Q: The target is an RNA-binding protein from Robiginitomaculum sp.

Target sequence: MSEAEGSLRLDLWLYRTRFFKTRTLATAFAAKGKVRISRFGAVRRAKNGAAHVQADDVLTFAQKQRITMIKVLAMPERRGPATEAGQCYEPVEEKHV

Starting minibinder: QEEEEEEEFLMEMMIILIKNLKKYSKQQLINIIEFIARRLGRKAGGGAAAAAAAAAAKVITIIIKILDQEREYMTEEEKQRLLRRVRRVLRQQ

Predicted complex (target, then binder):
């Protein structure tokens, strides 16, 4: 079963969605343990790039001068253009009262 | 060790947030601050730790209040003072 059908390694997801220019950079970043995965209301630290992401996960991480907090929508099968990558996640929205 | 890594993670997020306030929408800032506050609450698992979490929440509330008015209210001195306060709270479990 391919990883693209239900989940994908964190480092591959970050690379394919264009958060990092190369797989090596994505893997090195994830290996620092600085990505948090929120799933079913629980937050956990991804130990490295082998951690898997799935739809509805919220990824939280900081790189250089940016904080990213996004909801995973899809697992891309390749590193496509920016428009294709952008369809795989969305900004986290707050519920209205 | 895991506690220290979480403290470093949260401090790094706060530093980036305070230094780059105008790069985020109000909703993004609220979401990030709520994430930080929830993590501080989990870290504070005992009674004395509840006081530390309350202090951190007060600092975060002040940040939100300033952001609600305008995004460039803080001087560099005010930013450094706030960062020092947050760092103290995260260390003083």
């Amino acid at each position: 079963m391919s990883e693209a059908e239900g989940s994908l390694r964190l480092d591959l997801w970050l690379y394919r969605t264009r958060f990092f220019k190369t797989r090596t950079l994505a893997t090195a970043f994830a290996a620092k343990g600085k990505v948090r995965i929120s799933r079913f209301g629980a937050v956990r630290r991804a130990k490295n790039g082998a951690a898997h992401v799935q739809a509805d996960d919220v990824l939280t991480f900081a790189q250089k001068q940016r904080i990213t907090m996004i909801k995973v929508l899809a697992m891309p099968e390749r590193r496509g253009p920016a428009t294709e990558a952008g369809q795989c996640y969305e900004p986290v929205e707050e519920k209205h009262v | 060790q895991e506690e220290e890594e979480e403290e470093e993670f949260l401090m790094e997020m706060m530093i980036i947030l305070i230094k780059n306030l105008k790069k985020y929408s109000k909703q993004q800032l609220i979401n990030i601050i709520e994430f930080i506050a929830r993590r501080l609450g989990r870290k504070a698992g005992g009674g004395a730790a509840a006081a530390a979490a309350a202090a951190a929440a007060k600092v975060i509330t002040i940040i939100i209040k300033i952001l609600d008015q305008e995004r460039e209210y803080m001087t560099e001195e005010e930013k450094q003072r706030l960062l020092r306060r947050v760092r103290r709270v995260l260390r003083q479990q």

Every structure and outcome here is a computed prediction, with no binding measurements behind it.

The first round mutates the binder with M13Y, I30H and E34H. Only Met13 contacts the target, at Thr60 and Ile67. Is the variant predicted to bind more strongly or more weakly?

A: More weakly, so the start remains the parent sequence. Tyr13 hydrogen-bonds to the backbone of target Thr60 and reaches Phe61 and Ala62, but binder Leu17 loses target Ile67. The larger ring may displace its neighbor.

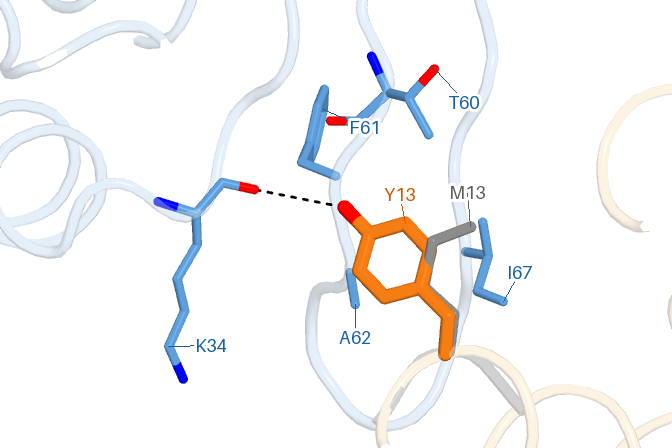
M13Y near target Thr60, Phe61, Ala62 and Ile67, with the old side chain gray, the new orange and target residues blue. Here and below, any dashes link polar atoms that lie close in one sampled model; only those that persist from model to model count as bonds in the text.

Q: Next come E5D, E12R, K23R and I30L. Glu5 and Glu12 form salt bridges with target Arg36 and Lys34, and Lys23 grazes Gln65. Does predicted binding strengthen or weaken?

A: It weakens. The shorter Asp5 hardly reaches target Arg36, and Arg12 puts a positive charge beside Lys34. Losing both bridges is the likely cost.

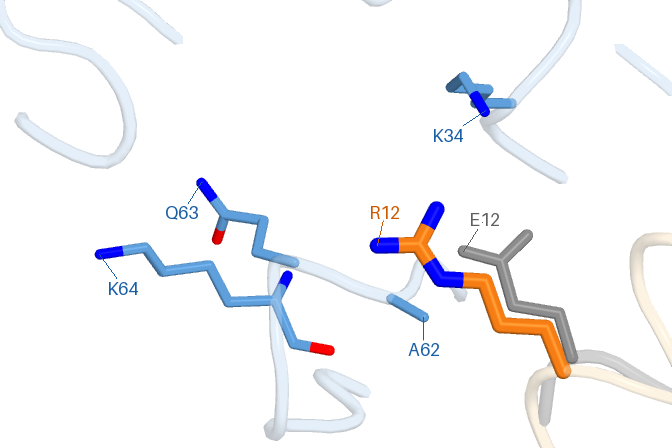
E12R near target Lys34 and Ala62.

Q: Of I15K, Q27G and I30T, only Gln27 starts in contact, against target Glu94. Where does the prediction rank this variant?

A: Above the parent sequence, which it replaces. Gly27 and Thr30 just brush target Glu94 and Val97, and binder Arg81 gains Val97. Smaller side chains may make room for the target's tail.

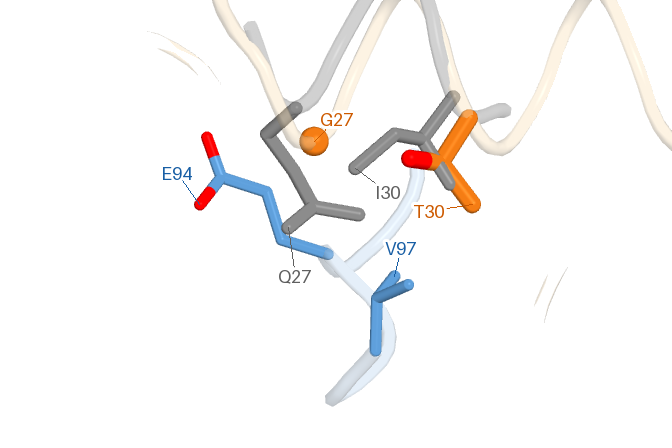
Q27G and I30T with target Glu94 and Val97.

Q: With N20T, F35V and R38M, Asn20 had grazed target Gln65, while Phe35 lay against Arg36, Val43, Thr60 and Met69. Is predicted recognition compromised?

A: Yes, severely, and no reliable complex emerges. Valine may be too short to cover that patch of target strands.

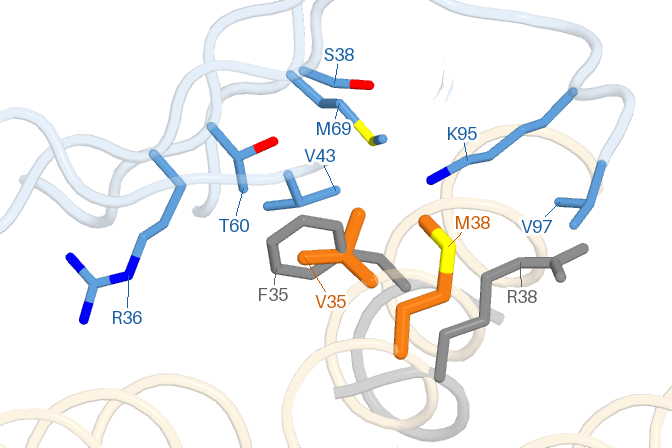
F35V and R38M near target Val43, Thr60 and Met69.

Q: E2D, I32W and F35Q change that phenylalanine, Glu2's salt bridge to target Arg45, and Ile32's contact with Ile67. Is this a stronger or weaker predicted binder?

A: Much weaker, with no trustworthy placement. Tryptophan could crowd the interface, and polar glutamine may suit the greasy patch poorly.

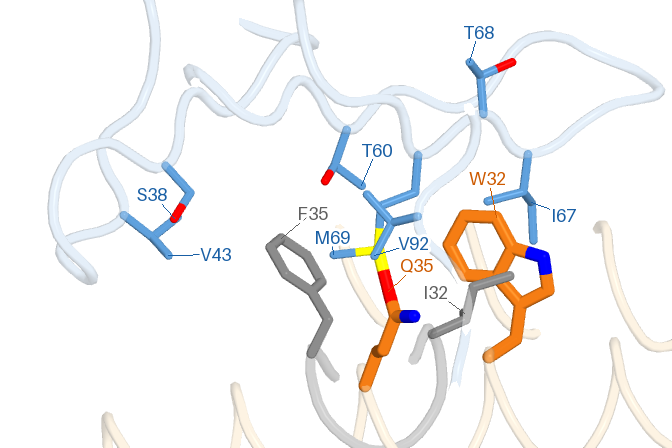
F35Q and I32W near target Thr60, Ile67 and Met69.

Q: Before F9W and N31A, Phe9 rests on target Arg36 and Asn31 hydrogen-bonds to Glu93's backbone. Should binding strengthen or weaken?

A: Neither; it is predicted to stay about level, and the parent sequence stands. Trp9 adds target Thr60 and a hydrogen bond to Lys34's backbone, Ala31 meets Val92, and binder Gly27 bonds to Glu94 through their backbones. These gains may only offset the asparagine's lost bond.

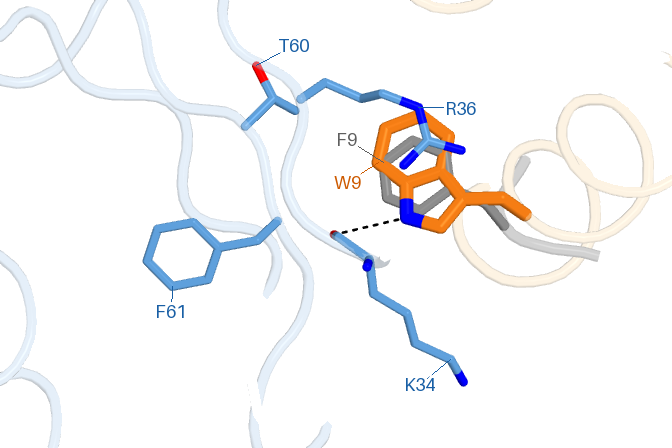
F9W with target Lys34, Arg36 and Thr60.

Q: F9L, L17M, Y24A and I32T alter Phe9 and three residues touching target Ile67, with Tyr24 also bonded to its backbone. How does the variant rank in the prediction?

A: Far below the parent sequence, without a dependable binding mode. Thinning the hydrophobic cover around target Ile67 is a plausible cause.

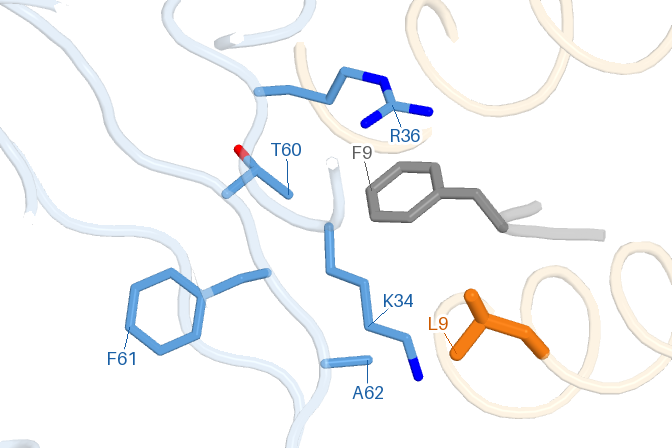
F9L, laid onto the parent's pose, near target Lys34, Arg36 and Thr60.

Q: F9N, Y24L, I60T and E78D revisit Phe9 and Tyr24. Binder Ile60 has no steady contact, and Glu78 touches target Val97. Does modelled recognition suffer?

A: Yes, greatly; the binder cannot be placed with confidence. Small, polar Asn9 may fail to replace a ring against target Arg36, though no mutation is isolated.

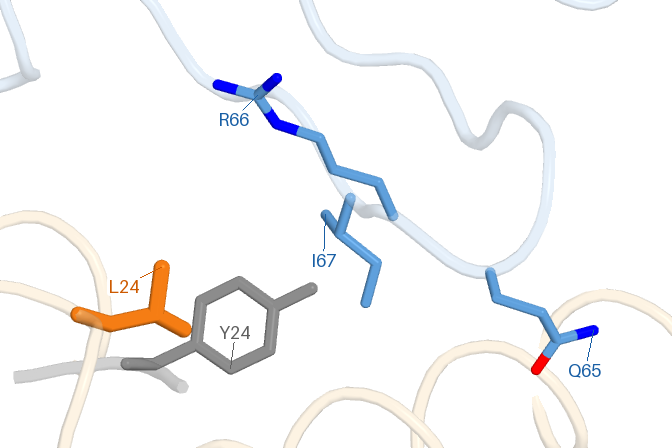
Y24L, laid onto the parent's pose, near target Gln65, Arg66 and Ile67.

Q: F35L and R39Y change two residues touching target Val43, with Arg39 also near the like-charged Arg36. Is predicted binding stronger or weaker?

A: Far weaker, and the docking is uncertain. Leucine preserves hydrophobic character, so the rigid ring at 39 is a tentative suspect.

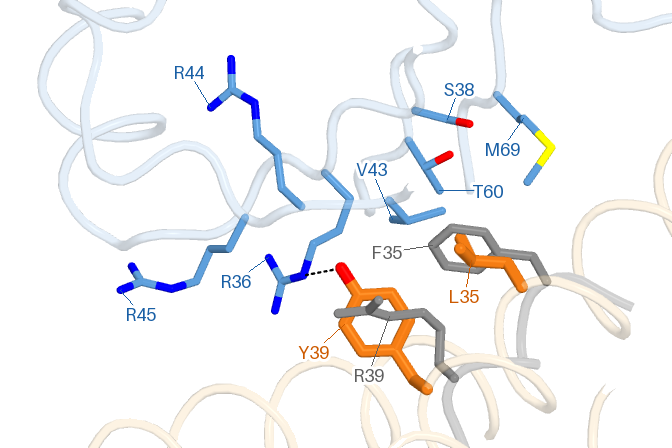
F35L and R39Y near target Arg36, Val43 and Thr60.

Q: Among E12M, R38M and L82E, only Glu12 reaches the target, grazing Lys34 and Ala62. Which way does predicted binding move?

A: Sharply down. Met12 keeps only a faint touch on target Ala62, and binder Arg81 loses Val97, although binder Asn20 gains a hydrogen bond to Gln65. The contacts don't explain so large a drop.

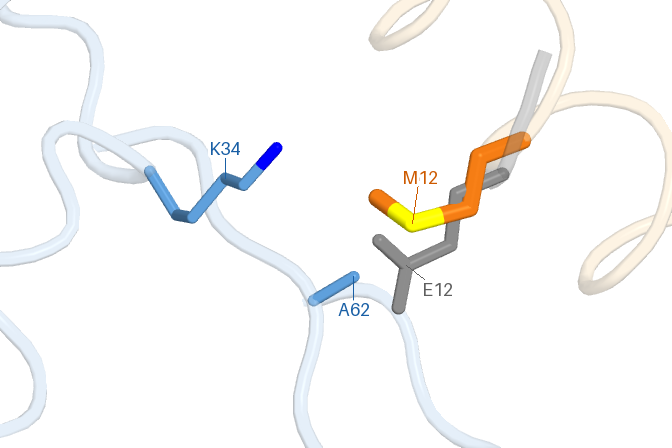
E12M with target Lys34 and Ala62.

Q: Y24L, E34A and F35Y affect Tyr24's hold on target Ile67, Glu34's salt bridge with Lys95, and Phe35's patch. What is the predicted ranking?

A: Level with the parent sequence, which stays. The binder shifts, Leu24 and Ala34 lose contact, and Tyr35 keeps target Thr60 and Met69. Tyr24 thus appears dispensable, at least in this altered pose.

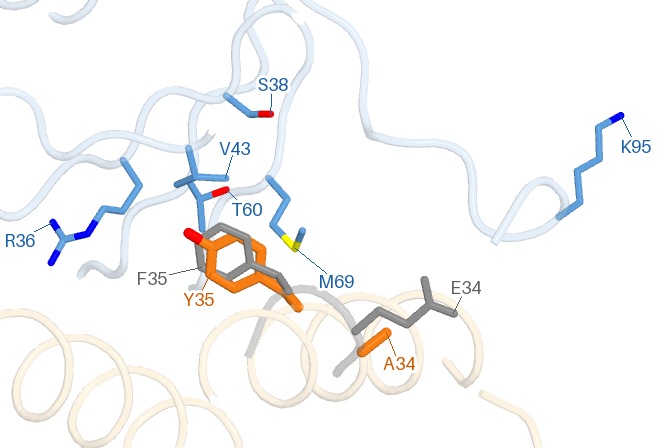
F35Y and E34A near target Thr60, Met69 and Lys95.

Q: F9W and N31A return with M13L and F35L. Met13 touches target Thr60 and Ile67, and Phe35 spans Arg36, Val43, Thr60 and Met69. Is predicted recognition compromised?

A: No, it improves, and this becomes the parent sequence. Leu13 keeps target Ile67, Leu35 holds Val43, Thr60 and Met69, and Ala31 meets Met69. Trp9 and Gly27 regain their hydrogen bonds. Since F9W with N31A was neutral, one or both leucines probably tip the balance, perhaps by fitting better around the tryptophan.

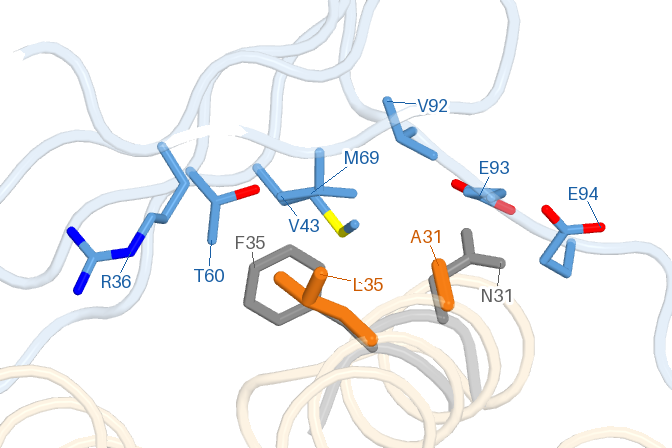
F35L and N31A near target Val43, Thr60, Met69 and Val92.

Q: For I18A and E78D, Ile18 has no steady contact and Glu78 now rests on target His96. Is the predicted binder stronger or weaker?

A: Stronger, so both carry forward. Asp78 only skims target His96, and binder Ile16 recovers a contact with Arg66. The contacts offer little explanation.

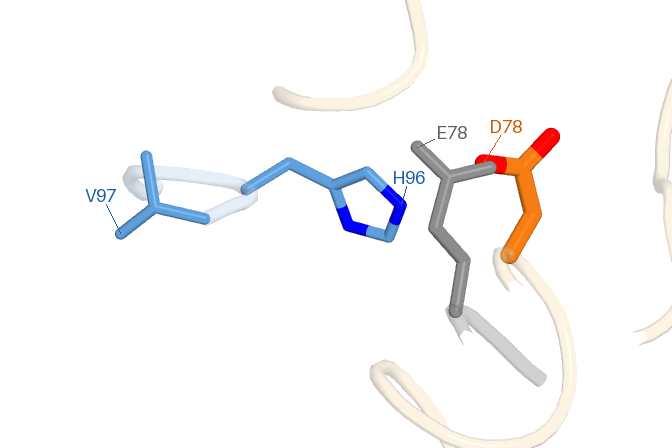
E78D with target His96 and Val97.

Q: Before G27H and R39W, Gly27 bonds to target Glu94's backbone, and Arg39 touches Val43 and bonds to its backbone. Does modelled binding strengthen or weaken?

A: It weakens greatly. The binder shifts, both hydrogen bonds go, His27 meets target Glu93, and Trp39 loses contact. Bulk at either position may unseat the helix.

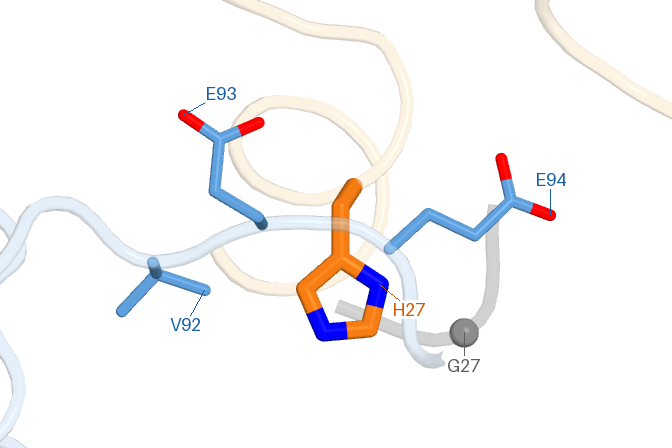
G27H, with the old binder laid onto the new pose, near target Glu93 and Glu94.

Q: Take Q28N, I32Y, R39F and D78T. Gln28 touches target Glu93, Ile32 touches Ile67 and Met69, Arg39 holds Val43, and Asp78 skims His96. Where is it predicted to rank?

A: Far below the parent sequence, with no credible complex. Aromatics at 32 and 39 again accompany a collapse, suggesting that rings fit poorly there.

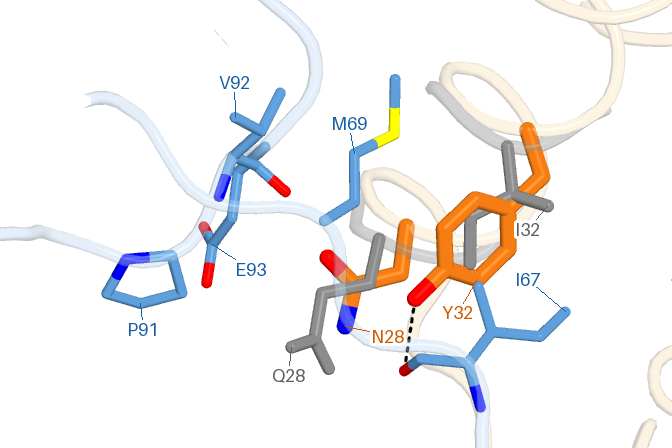
I32Y and Q28N near target Ile67, Met69 and Glu93.

Q: E6Y, W9Q, I16H and A31N change Glu6's salt bridge to target Arg36, Trp9's contacts around Lys34, Ile16's with Gln65 through Ile67, and Ala31's with Met69 and Val92. Is recognition predicted to suffer?

A: Yes, heavily, and the pose is unreliable. Giving up a charge pair and several hydrophobic contacts together is probably too much.

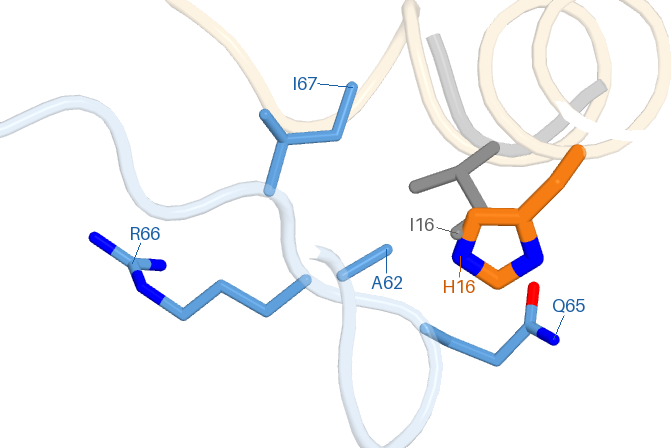
I16H, laid onto the parent's pose, near target Gln65, Arg66 and Ile67.

Q: G27Q, T30I and D78E restore starting residues. Gly27 bonds to target Glu94, Thr30 hydrogen-bonds to His96, and Asp78 skims His96. Is predicted binding stronger or weaker?

A: Much weaker. Gln27 keeps the backbone bond, but Ile30 cannot bond to target His96, and Glu78 loses contact. Binder Ser25 and Ala31 also lose their hold on target Glu93 and Val92. The tail seems to prefer compact neighbors.

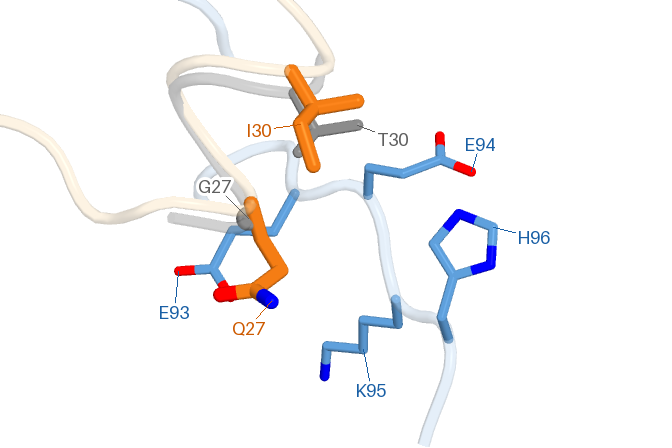
G27Q and T30I with target Glu93, Glu94 and His96.

Q: With K23D, E34Y and L35V, Lys23 had grazed target Arg66, Glu34 sat near the like-charged Glu94, and Leu35 covered Val43, Thr60 and Met69. Does predicted binding rise or fall?

A: It falls steeply. Asp23 makes no contact, Tyr34 reaches target Val97, and Val35 retains only Met69. Valine again looks too short.

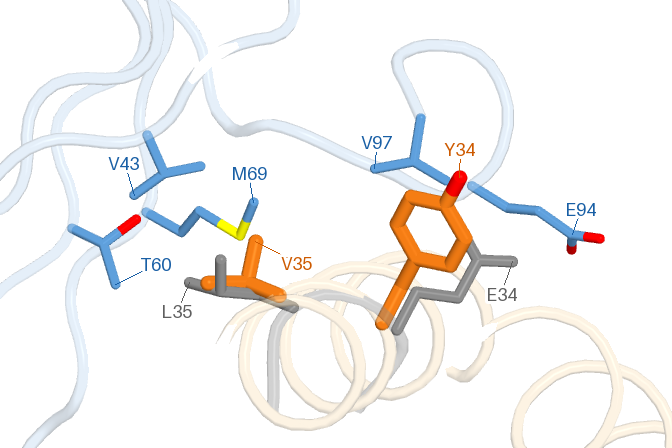
L35V and E34Y near target Val43, Thr60, Met69 and Val97.

Q: R39Q, G45R and G47K change Arg39, which holds target Val43, and two loop glycines without steady contacts. How does the prediction rank this one?

A: Level with the parent sequence, which is retained. Gln39 still touches target Val43, losing the backbone bond but also the repulsion from Arg36, which may cancel out. The new loop residues stay clear of the target.

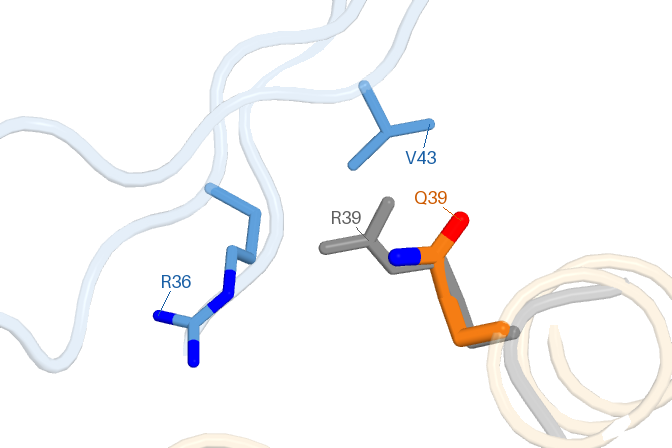
R39Q with target Arg36 and Val43.

Q: Which design is best overall, and what does this target want?

A: The design from round 13 is predicted to bind far better than the start, with a confident interface. It carries F9W, M13L, I15K, I18A, Q27G, I30T, N31A, F35L and E78D.

Its sequence: QEEEEEEEWLMELMKILAKNLKKYSKGQLTAIIELIARRLGRKAGGGAAAAAAAAAAKVITIIIKILDQEREYMTEEDKQRLLRRVRRVLRQQ

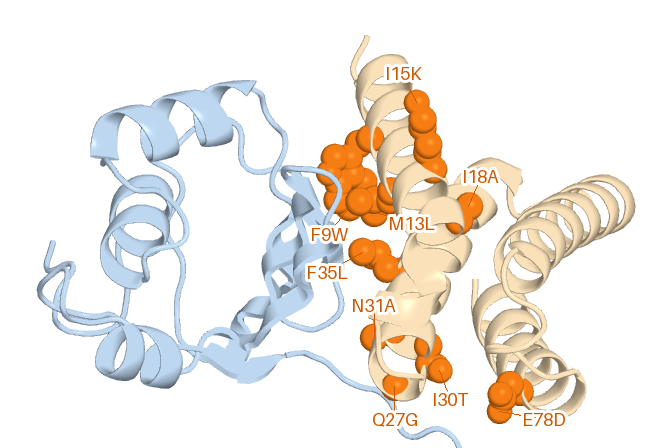
The final complex, with the target pale blue, the binder pale orange and side chains that differ from the start as orange spheres.

The predictions favor a hydrophobic center, with binder Leu13, Ile16, Leu17, Tyr24 and Ile32 around target Ile67, and Leu35 over Val43, Thr60 and Met69. At one edge, they favor an aromatic at binder position 9 against target Arg36, and glutamates at 2, 5 and 6 facing Arg45 and Arg36. Along the target's tail, from Val92 to Val97, they favor the binder's compact Gly27, Thr30 and Ala31. Binder position 39 takes a flexible arginine or glutamine beside target Val43.

They disfavor aromatics at binder positions 32 and 39, valine or glutamine at 35, non-aromatic residues at 9, and a positive charge at 12. Because the mutations came in groups, each of these preferences remains an inference.